# Nanobody replacements against a Caulobacter henricii antitoxin protein

The target is the antitoxin Xre/MbcA/ParS-like toxin-binding domain-containing protein from Caulobacter henricii.

Target sequence: MRTMSRCMNADLDQAHDAELLLASGRALSGSELASTVQQIADRSGDILGSKEHAYTWLQSHLIPAFGGKTAQQIIAQGWGQAILDYLDELRYGGRG

Starting nanobody, numbered sequentially along the chain: EVQLVESGGGLVQAGGSLRLSCVASGITSDNNFRAWYRQPPGNERDWVATISPRFILYADSVKGRFTVSRDNAKNTLYLQMNSLEPEDTATYYCWDLRREIWGQGTLVTVSS

All structures and binding effects here are model predictions, and experiments might show something different.

## Round 1: serine in place of Phe55

With serine in place of Phe55, the predicted result is a gain in binding over the starting design. In the binder's CDR2 loop, the phenylalanine lies against target Ala23, Trp79, Gln81 and Ala82. Serine keeps only the Trp79 contact, and binder Phe33 also loses touch with target Glu89. These losses do not explain the gain, though a small side chain may fit this spot more easily. The Ser55 variant becomes the current lead.

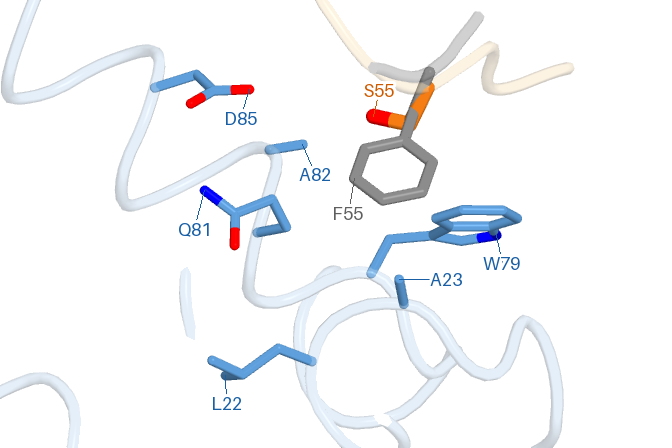
Serine in place of Phe55, with the old side chain gray, the new one orange and target residues, including Ala23, Trp79, Gln81 and Ala82, blue. Throughout, dashed lines are the polar contacts of just the one model drawn; the text goes by what most predictions agree on, which may be fewer bonds.

## Round 2: aspartate in place of Thr50

Introducing aspartate in place of Thr50 sharply lowers predicted affinity relative to the current lead. This CDR2 threonine hydrogen-bonds to the backbone of target Ala65 and rests against Phe66. The variant cannot be placed reliably on the target, possibly because a charged carboxylate is costly to bury beside an aromatic ring. Thr50 stays.

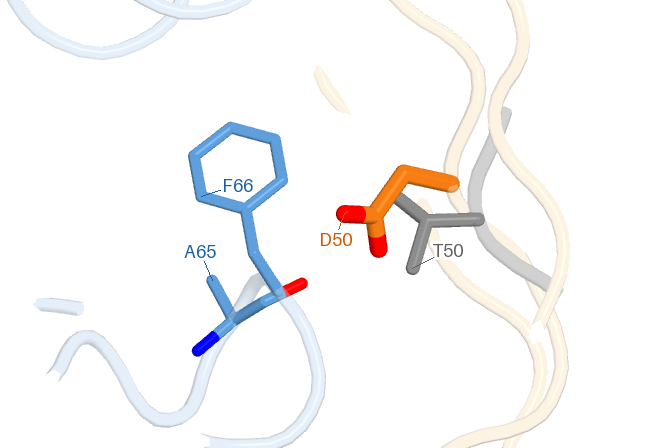
Aspartate in place of Thr50, with target Ala65 and Phe66.

## Round 3: aspartate in place of Thr50, asparagine in place of Ser52, methionine in place of Ile56

With Asp50, Asn52 and Met56 together in CDR2, predicted binding deteriorates greatly relative to the current lead. Binder Ser52 only grazes target Ala82 and Asp85, as Ile56 does target Trp79, and the variant yields no dependable model of new contacts. Asp50 is damaging by itself and could account for the loss, so the other two replacements cannot be judged. None is kept.

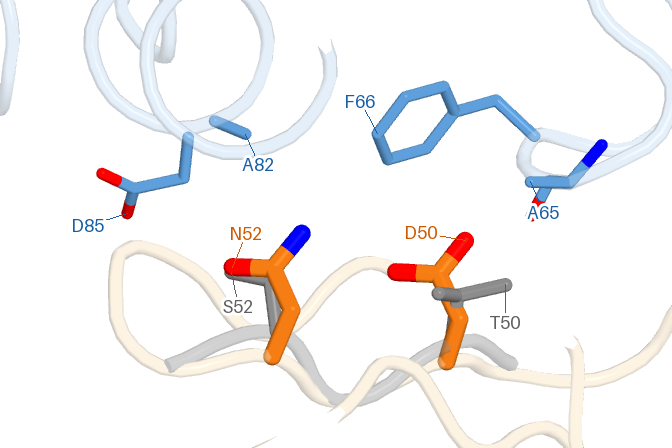
Aspartate in place of Thr50 and asparagine in place of Ser52, laid onto the earlier design's pose near target Ala65, Phe66, Ala82 and Asp85.

## Round 4: isoleucine in place of Arg98

Taken alone, isoleucine in place of Arg98 is expected to bind far less tightly than the current lead. The CDR3 arginine lies along target Glu89 and forms a salt bridge with it. The variant's position on the target is uncertain, but a short hydrocarbon side chain cannot pair with that charge, which likely contributes to the loss. Arg98 stays.

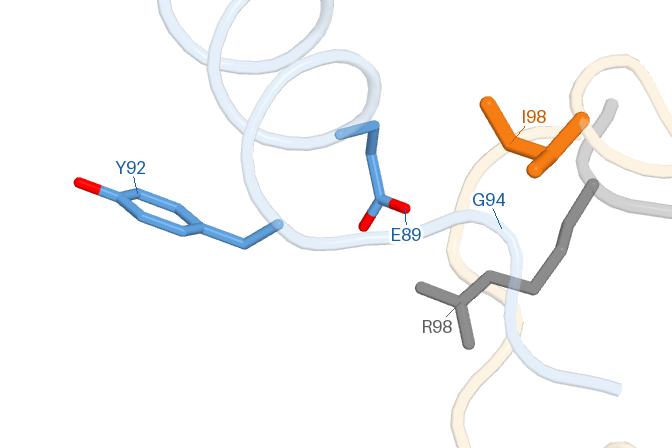
Isoleucine in place of Arg98, with target Glu89, Tyr92 and Gly94.

## Round 5: proline in place of Phe33, serine in place of Arg54, glutamate in place of Ser55

Versus the current lead, the variant with Pro33, Ser54 and Glu55 is predicted to bind far worse. Phe33, in CDR1, sits against target Phe66, Asp85 and Tyr86. Binder Arg54 contacts target Gln81 and forms a salt bridge with Asp85, while binder Ser55 meets target Trp79.

No trustworthy bound arrangement emerges for the variant. Proline may distort CDR1, and the other replacements make CDR2 more negative near an acidic target residue, but their effects cannot be separated. The lead is unchanged.

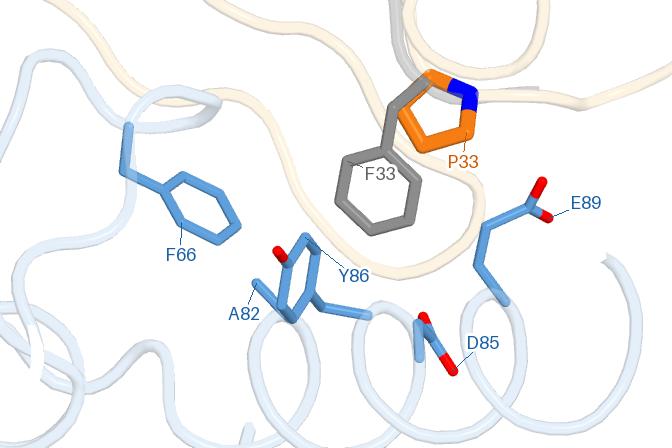
Proline in place of Phe33, superimposed on the earlier design's pose near target Phe66, Asp85, Tyr86 and Glu89.

## Round 6: tryptophan in place of Phe33

Incorporating tryptophan in place of Phe33 reduces modelled affinity compared with the current lead. The larger ring retains contact with target Phe66, Asp85 and Tyr86 and reaches Glu89, but binder Pro53 loses contact with target Asp85. The extra bulk may keep neighboring CDR2 from settling against the target helix. Phe33 stays.

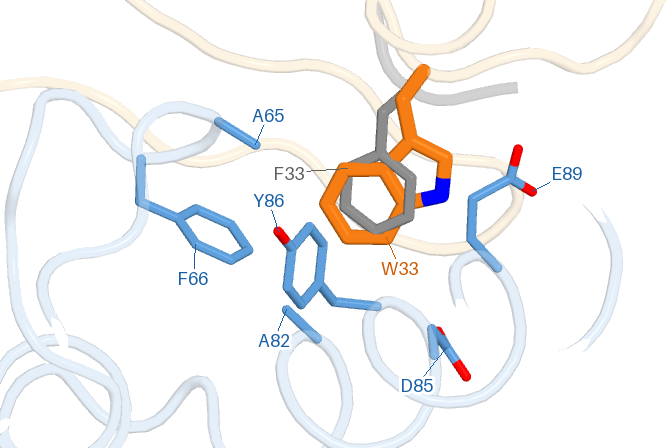
Tryptophan in place of Phe33, with target Phe66, Asp85, Tyr86 and Glu89.

## Round 7: glutamate in place of Leu57

For glutamate in place of Leu57, the computed result is a large loss of binding relative to the current lead. This CDR2 leucine nestles against a hydrophobic patch formed by target Phe66, Ile74 and Trp79. The variant has no well-defined placement, plausibly because glutamate would have to shed water to sit on that nonpolar surface. Leu57 stays.

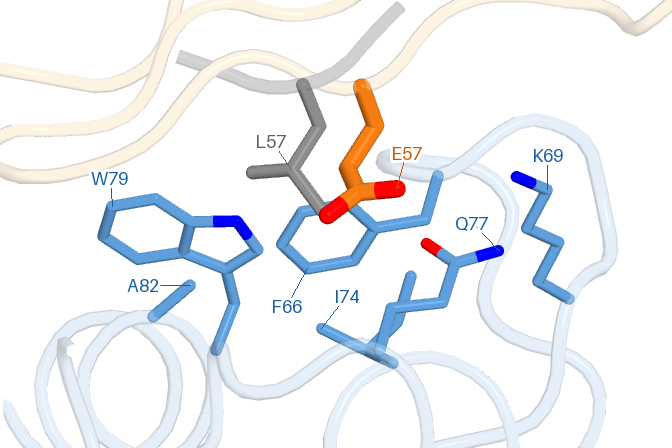
Glutamate in place of Leu57, with target Phe66, Ile74 and Trp79.

## Round 8: alanine in place of Phe33

Introducing alanine in place of Phe33 drops predicted affinity far below that of the current lead. How the variant would sit is unresolved, but a methyl group probably leaves much of the space beside target Phe66, Asp85 and Tyr86 empty. Together with the tryptophan result, this suggests a preferred size range. Alanine is not kept.

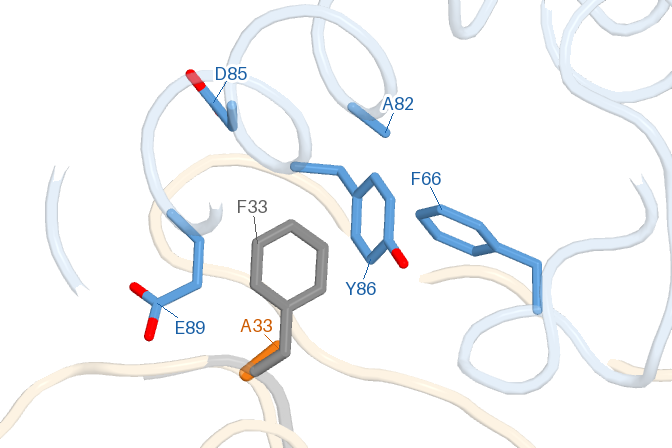
Alanine in place of Phe33, laid onto the earlier design's pose near target Phe66, Asp85 and Tyr86.

## Round 9: glutamate in place of Thr50, glycine in place of Ser52, arginine in place of Ser55

With Glu50, Gly52 and Arg55, modelled binding deteriorates severely relative to the current lead. The new contacts cannot be assigned with confidence. Glutamate brings an acid to the position facing target Ala65 and Phe66, as aspartate does in round 2, while arginine adds bulk beside target Trp79 and glycine may loosen CDR2. Any of these could contribute, and all are dropped.

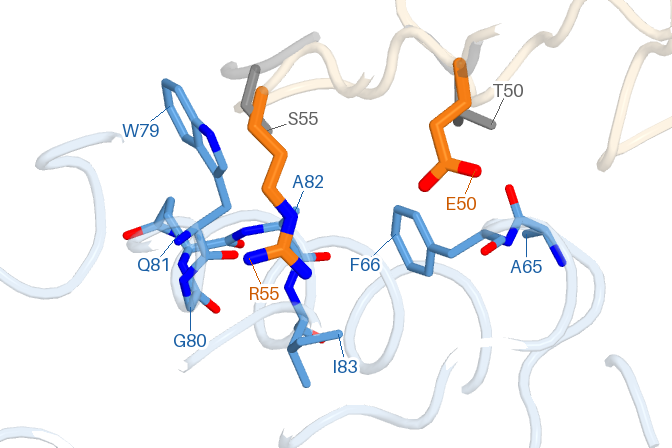
Arginine in place of Ser55 and glutamate in place of Thr50, superimposed on the earlier design's pose near target Ala65, Phe66, Trp79 and Gln81.

## Round 10: tyrosine in place of Ser55

On its own, tyrosine in place of Ser55 is expected to bind less tightly than the current lead. Tyrosine extends the contact from target Trp79 to Gln81 and Ala82. Binder Phe33 also gains contact with target Glu89, and binder Arg98 with target Gly94. The added contacts do not explain the loss, but it agrees with round 1, where serine also outperforms an aromatic ring. Ser55 stays.

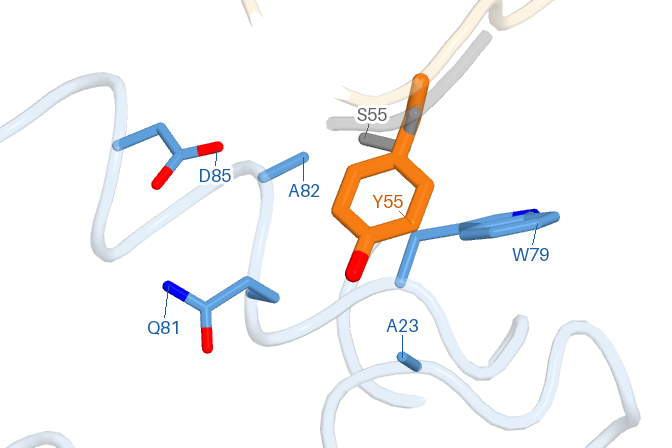
Tyrosine in place of Ser55, with target Trp79, Gln81 and Ala82.

## Round 11: tyrosine in place of Phe33, glycine in place of Arg54, glutamate in place of Ile56

Versus the current lead, the variant with Tyr33, Gly54 and Glu56 binds far worse in the prediction. It gives no reliable complex to inspect. Glycine removes the side chain that pairs with target Asp85, tyrosine adds a hydroxyl near target Phe66 and Tyr86, and glutamate puts a charge near target Trp79. No single replacement can be blamed, and the lead stands.

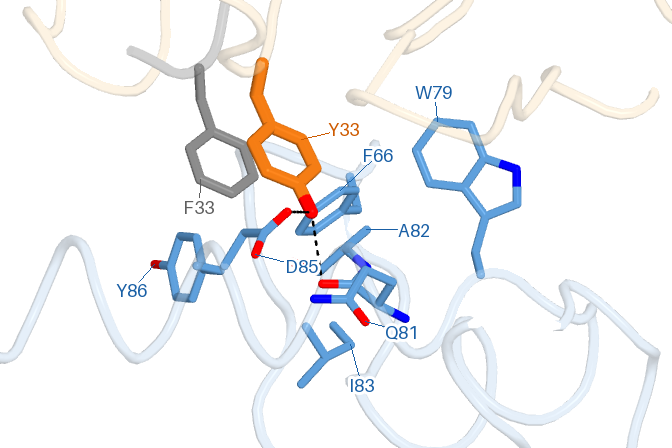
Tyrosine in place of Phe33, with target Phe66, Ala82, Asp85 and Tyr86.

## Round 12: leucine in place of Phe33

Incorporating leucine in place of Phe33 boosts predicted affinity over the current lead. Leucine gives up target Phe66 and Asp85, keeps Tyr86 and gains Glu89, to which its backbone also forms a hydrogen bond. In CDR2, binder Ser52 and the backbone of Arg54 now hydrogen-bond to target Asp85.

A somewhat smaller hydrophobic side chain may let both loops settle against the helix while filling space that alanine cannot. The Leu33 variant becomes the current lead.

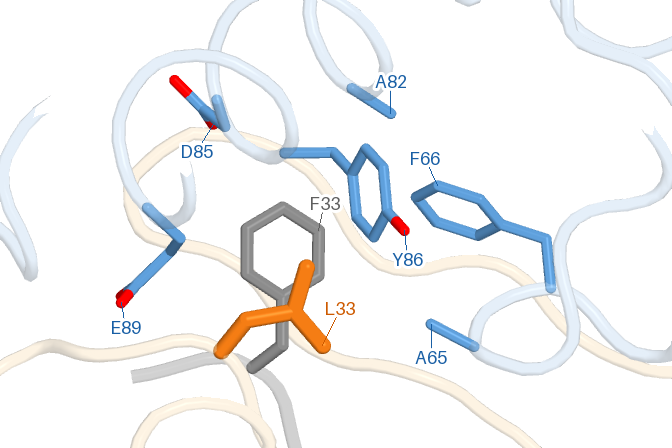
Leucine in place of Phe33, with target Phe66, Asp85, Tyr86 and Glu89.

## Round 13: arginine in place of Asn31

For arginine in place of Asn31, predicted binding is roughly on a par with the current lead. Neither side chain at this CDR1 position makes lasting contact with the target. Binder Trp47, in the framework, gains a hydrogen bond to the backbone of target Ala65, with no evident benefit. Asn31 stays.

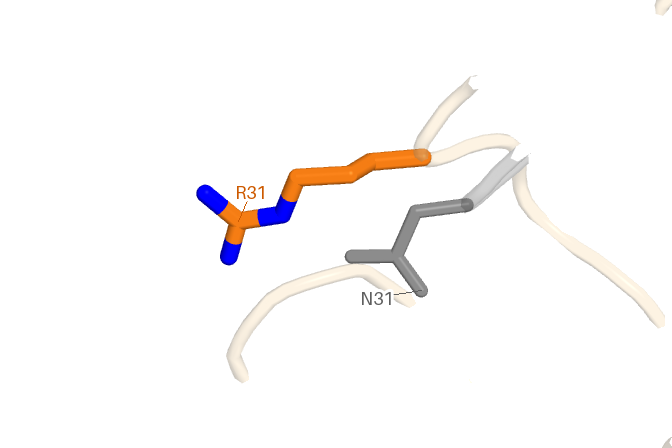
Arginine in place of Asn31, with no target residue near enough to be drawn.

## Round 14: threonine in place of Ser52, alanine in place of Ser55

Introducing Thr52 and Ala55 together raises modelled affinity above the current lead. Threonine preserves the hydrogen bond to target Asp85 and adds contact with Phe66 and Ala82, plausibly through its extra methyl group. Alanine remains against target Trp79 and Ala82 but lacks serine's hydrogen bond to the Ala82 backbone.

Binder Leu33 gains contact with target Phe66 and loses its backbone bond to Glu89, while binder Leu97 reaches target Arg95. A closer nonpolar fit may outweigh the lost hydrogen bonds, though neither replacement can be credited alone. Both enter the current lead.

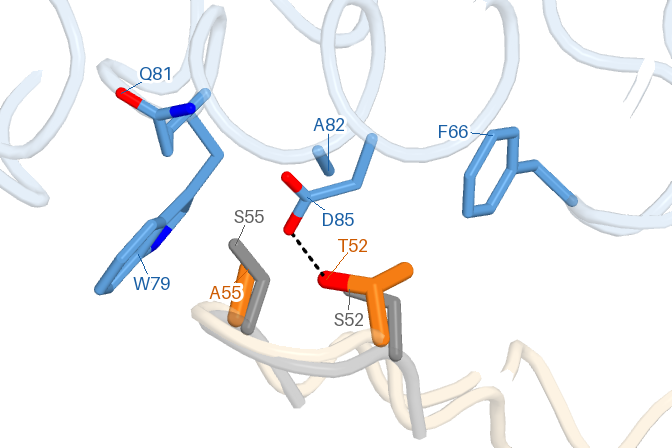
Alanine in place of Ser55 and threonine in place of Ser52, with target Phe66, Trp79, Ala82 and Asp85.

## Round 15: arginine in place of Pro53, histidine in place of Arg54, tyrosine in place of Arg99

With Arg53, His54 and Tyr99, predicted binding improves relative to the current lead. Where binder Pro53 simply rests against target Asp85, Arg53 hydrogen-bonds to it through the backbone, probably using the amide hydrogen that proline lacks. Binder His54 gives up the salt bridge to target Asp85 but keeps the backbone bond, and its side chain hydrogen-bonds to Gln81 and Asp85.

In CDR3, Arg99 has no steady contact and Tyr99 only brushes target Arg95. Binder Leu33 regains its backbone bond to target Glu89 and leaves Phe66, while binder Leu97 loses target Arg95. Richer hydrogen bonding around Asp85 is a plausible cause, but no replacement is isolated. All three are carried forward.

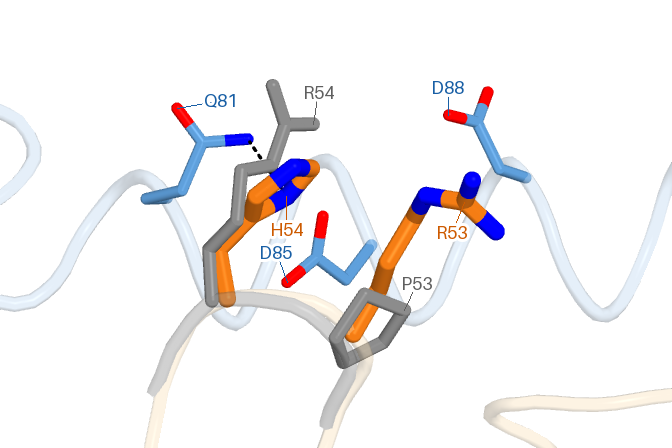
Histidine in place of Arg54 and arginine in place of Pro53, with target Gln81, Asp85 and Asp88.

## Round 16: tryptophan in place of Leu33

Taken alone, tryptophan in place of Leu33 is expected to bind much less tightly than the current lead. The ring adds target Ala65, Phe66 and Asp85 to the existing Tyr86 and Glu89 contacts. However, the backbone hydrogen bond to Glu89 disappears, as does the bond from binder Trp47 to the target Ala65 backbone. As in round 6, bulk appears to disturb neighboring interactions. Leu33 stays.

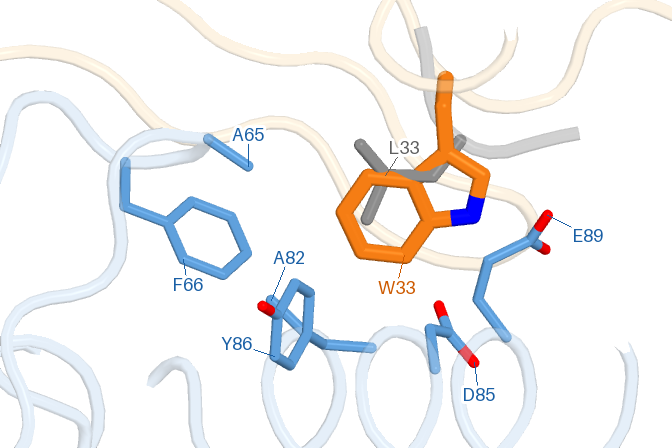
Tryptophan in place of Leu33, with target Ala65, Phe66, Asp85, Tyr86 and Glu89.

## Round 17: isoleucine in place of Thr50, serine in place of Arg98

Versus the current lead, the variant with Ile50 and Ser98 is computed to bind far worse. Isoleucine still touches target Phe66 but has no hydroxyl for the Ala65 backbone. Serine trades the salt bridge with target Glu89 for a hydrogen bond and does not reach Tyr92.

Binder Tyr37 gains a hydrogen bond to the target Ala65 backbone as binder Trp47 loses its own, and binder Thr52 leaves target Phe66. Either replacement could drive the loss, and neither is kept.

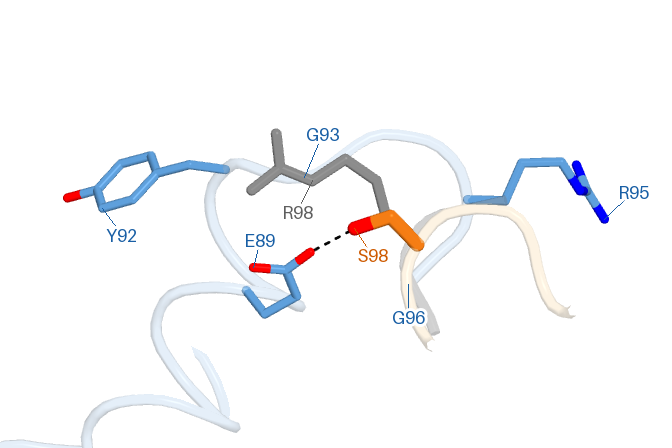
Serine in place of Arg98, with target Glu89, Tyr92 and Arg95.

## The design with Leu33, Thr52, Arg53, His54, Ala55 and Tyr99

The best design overall comes from round 15 and carries the surviving replacements from earlier rounds. It is predicted to bind far better than the starting nanobody, with a confidently modelled interface.

Final sequence: EVQLVESGGGLVQAGGSLRLSCVASGITSDNNLRAWYRQPPGNERDWVATITRHAILYADSVKGRFTVSRDNAKNTLYLQMNSLEPEDTATYYCWDLRYEIWGQGTLVTVSS

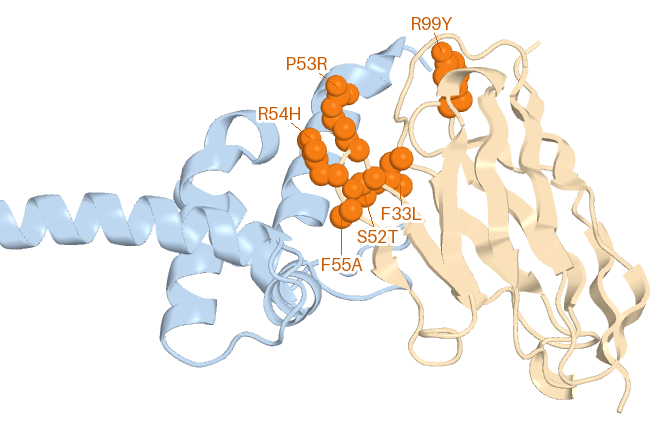
The whole final complex, with the target pale blue, the binder pale orange and side chains that differ from the start as orange spheres.

## What the predictions favor against this target

Along the target helix bearing Gln81, Asp85 and Glu89, the predictions favor hydrogen-bond donors and a well-placed positive charge. Binder Thr52, His54 and the backbone at positions 53 and 54 converge on target Asp85, while binder Arg98 pairs with target Glu89. Binder position 33 does best with a medium-sized hydrophobic residue, leucine, which joins Leu97 against target Tyr86.

Around target Ala65, Phe66 and Trp79, they favor a neutral hydroxyl at binder position 50, a hydrophobic side chain at 57 and a small one at 55. Binder Tyr37, Trp47 and Trp95 also contact the target loop from Pro64 to Gly67, although no round tests them.

The predictions disfavor acids at binder positions 50 and 57, aromatic rings at 55, tryptophan or alanine at 33, and removal of Arg98. At positions 33 and 55, touching more of the target with a bulkier side chain goes with weaker predicted binding.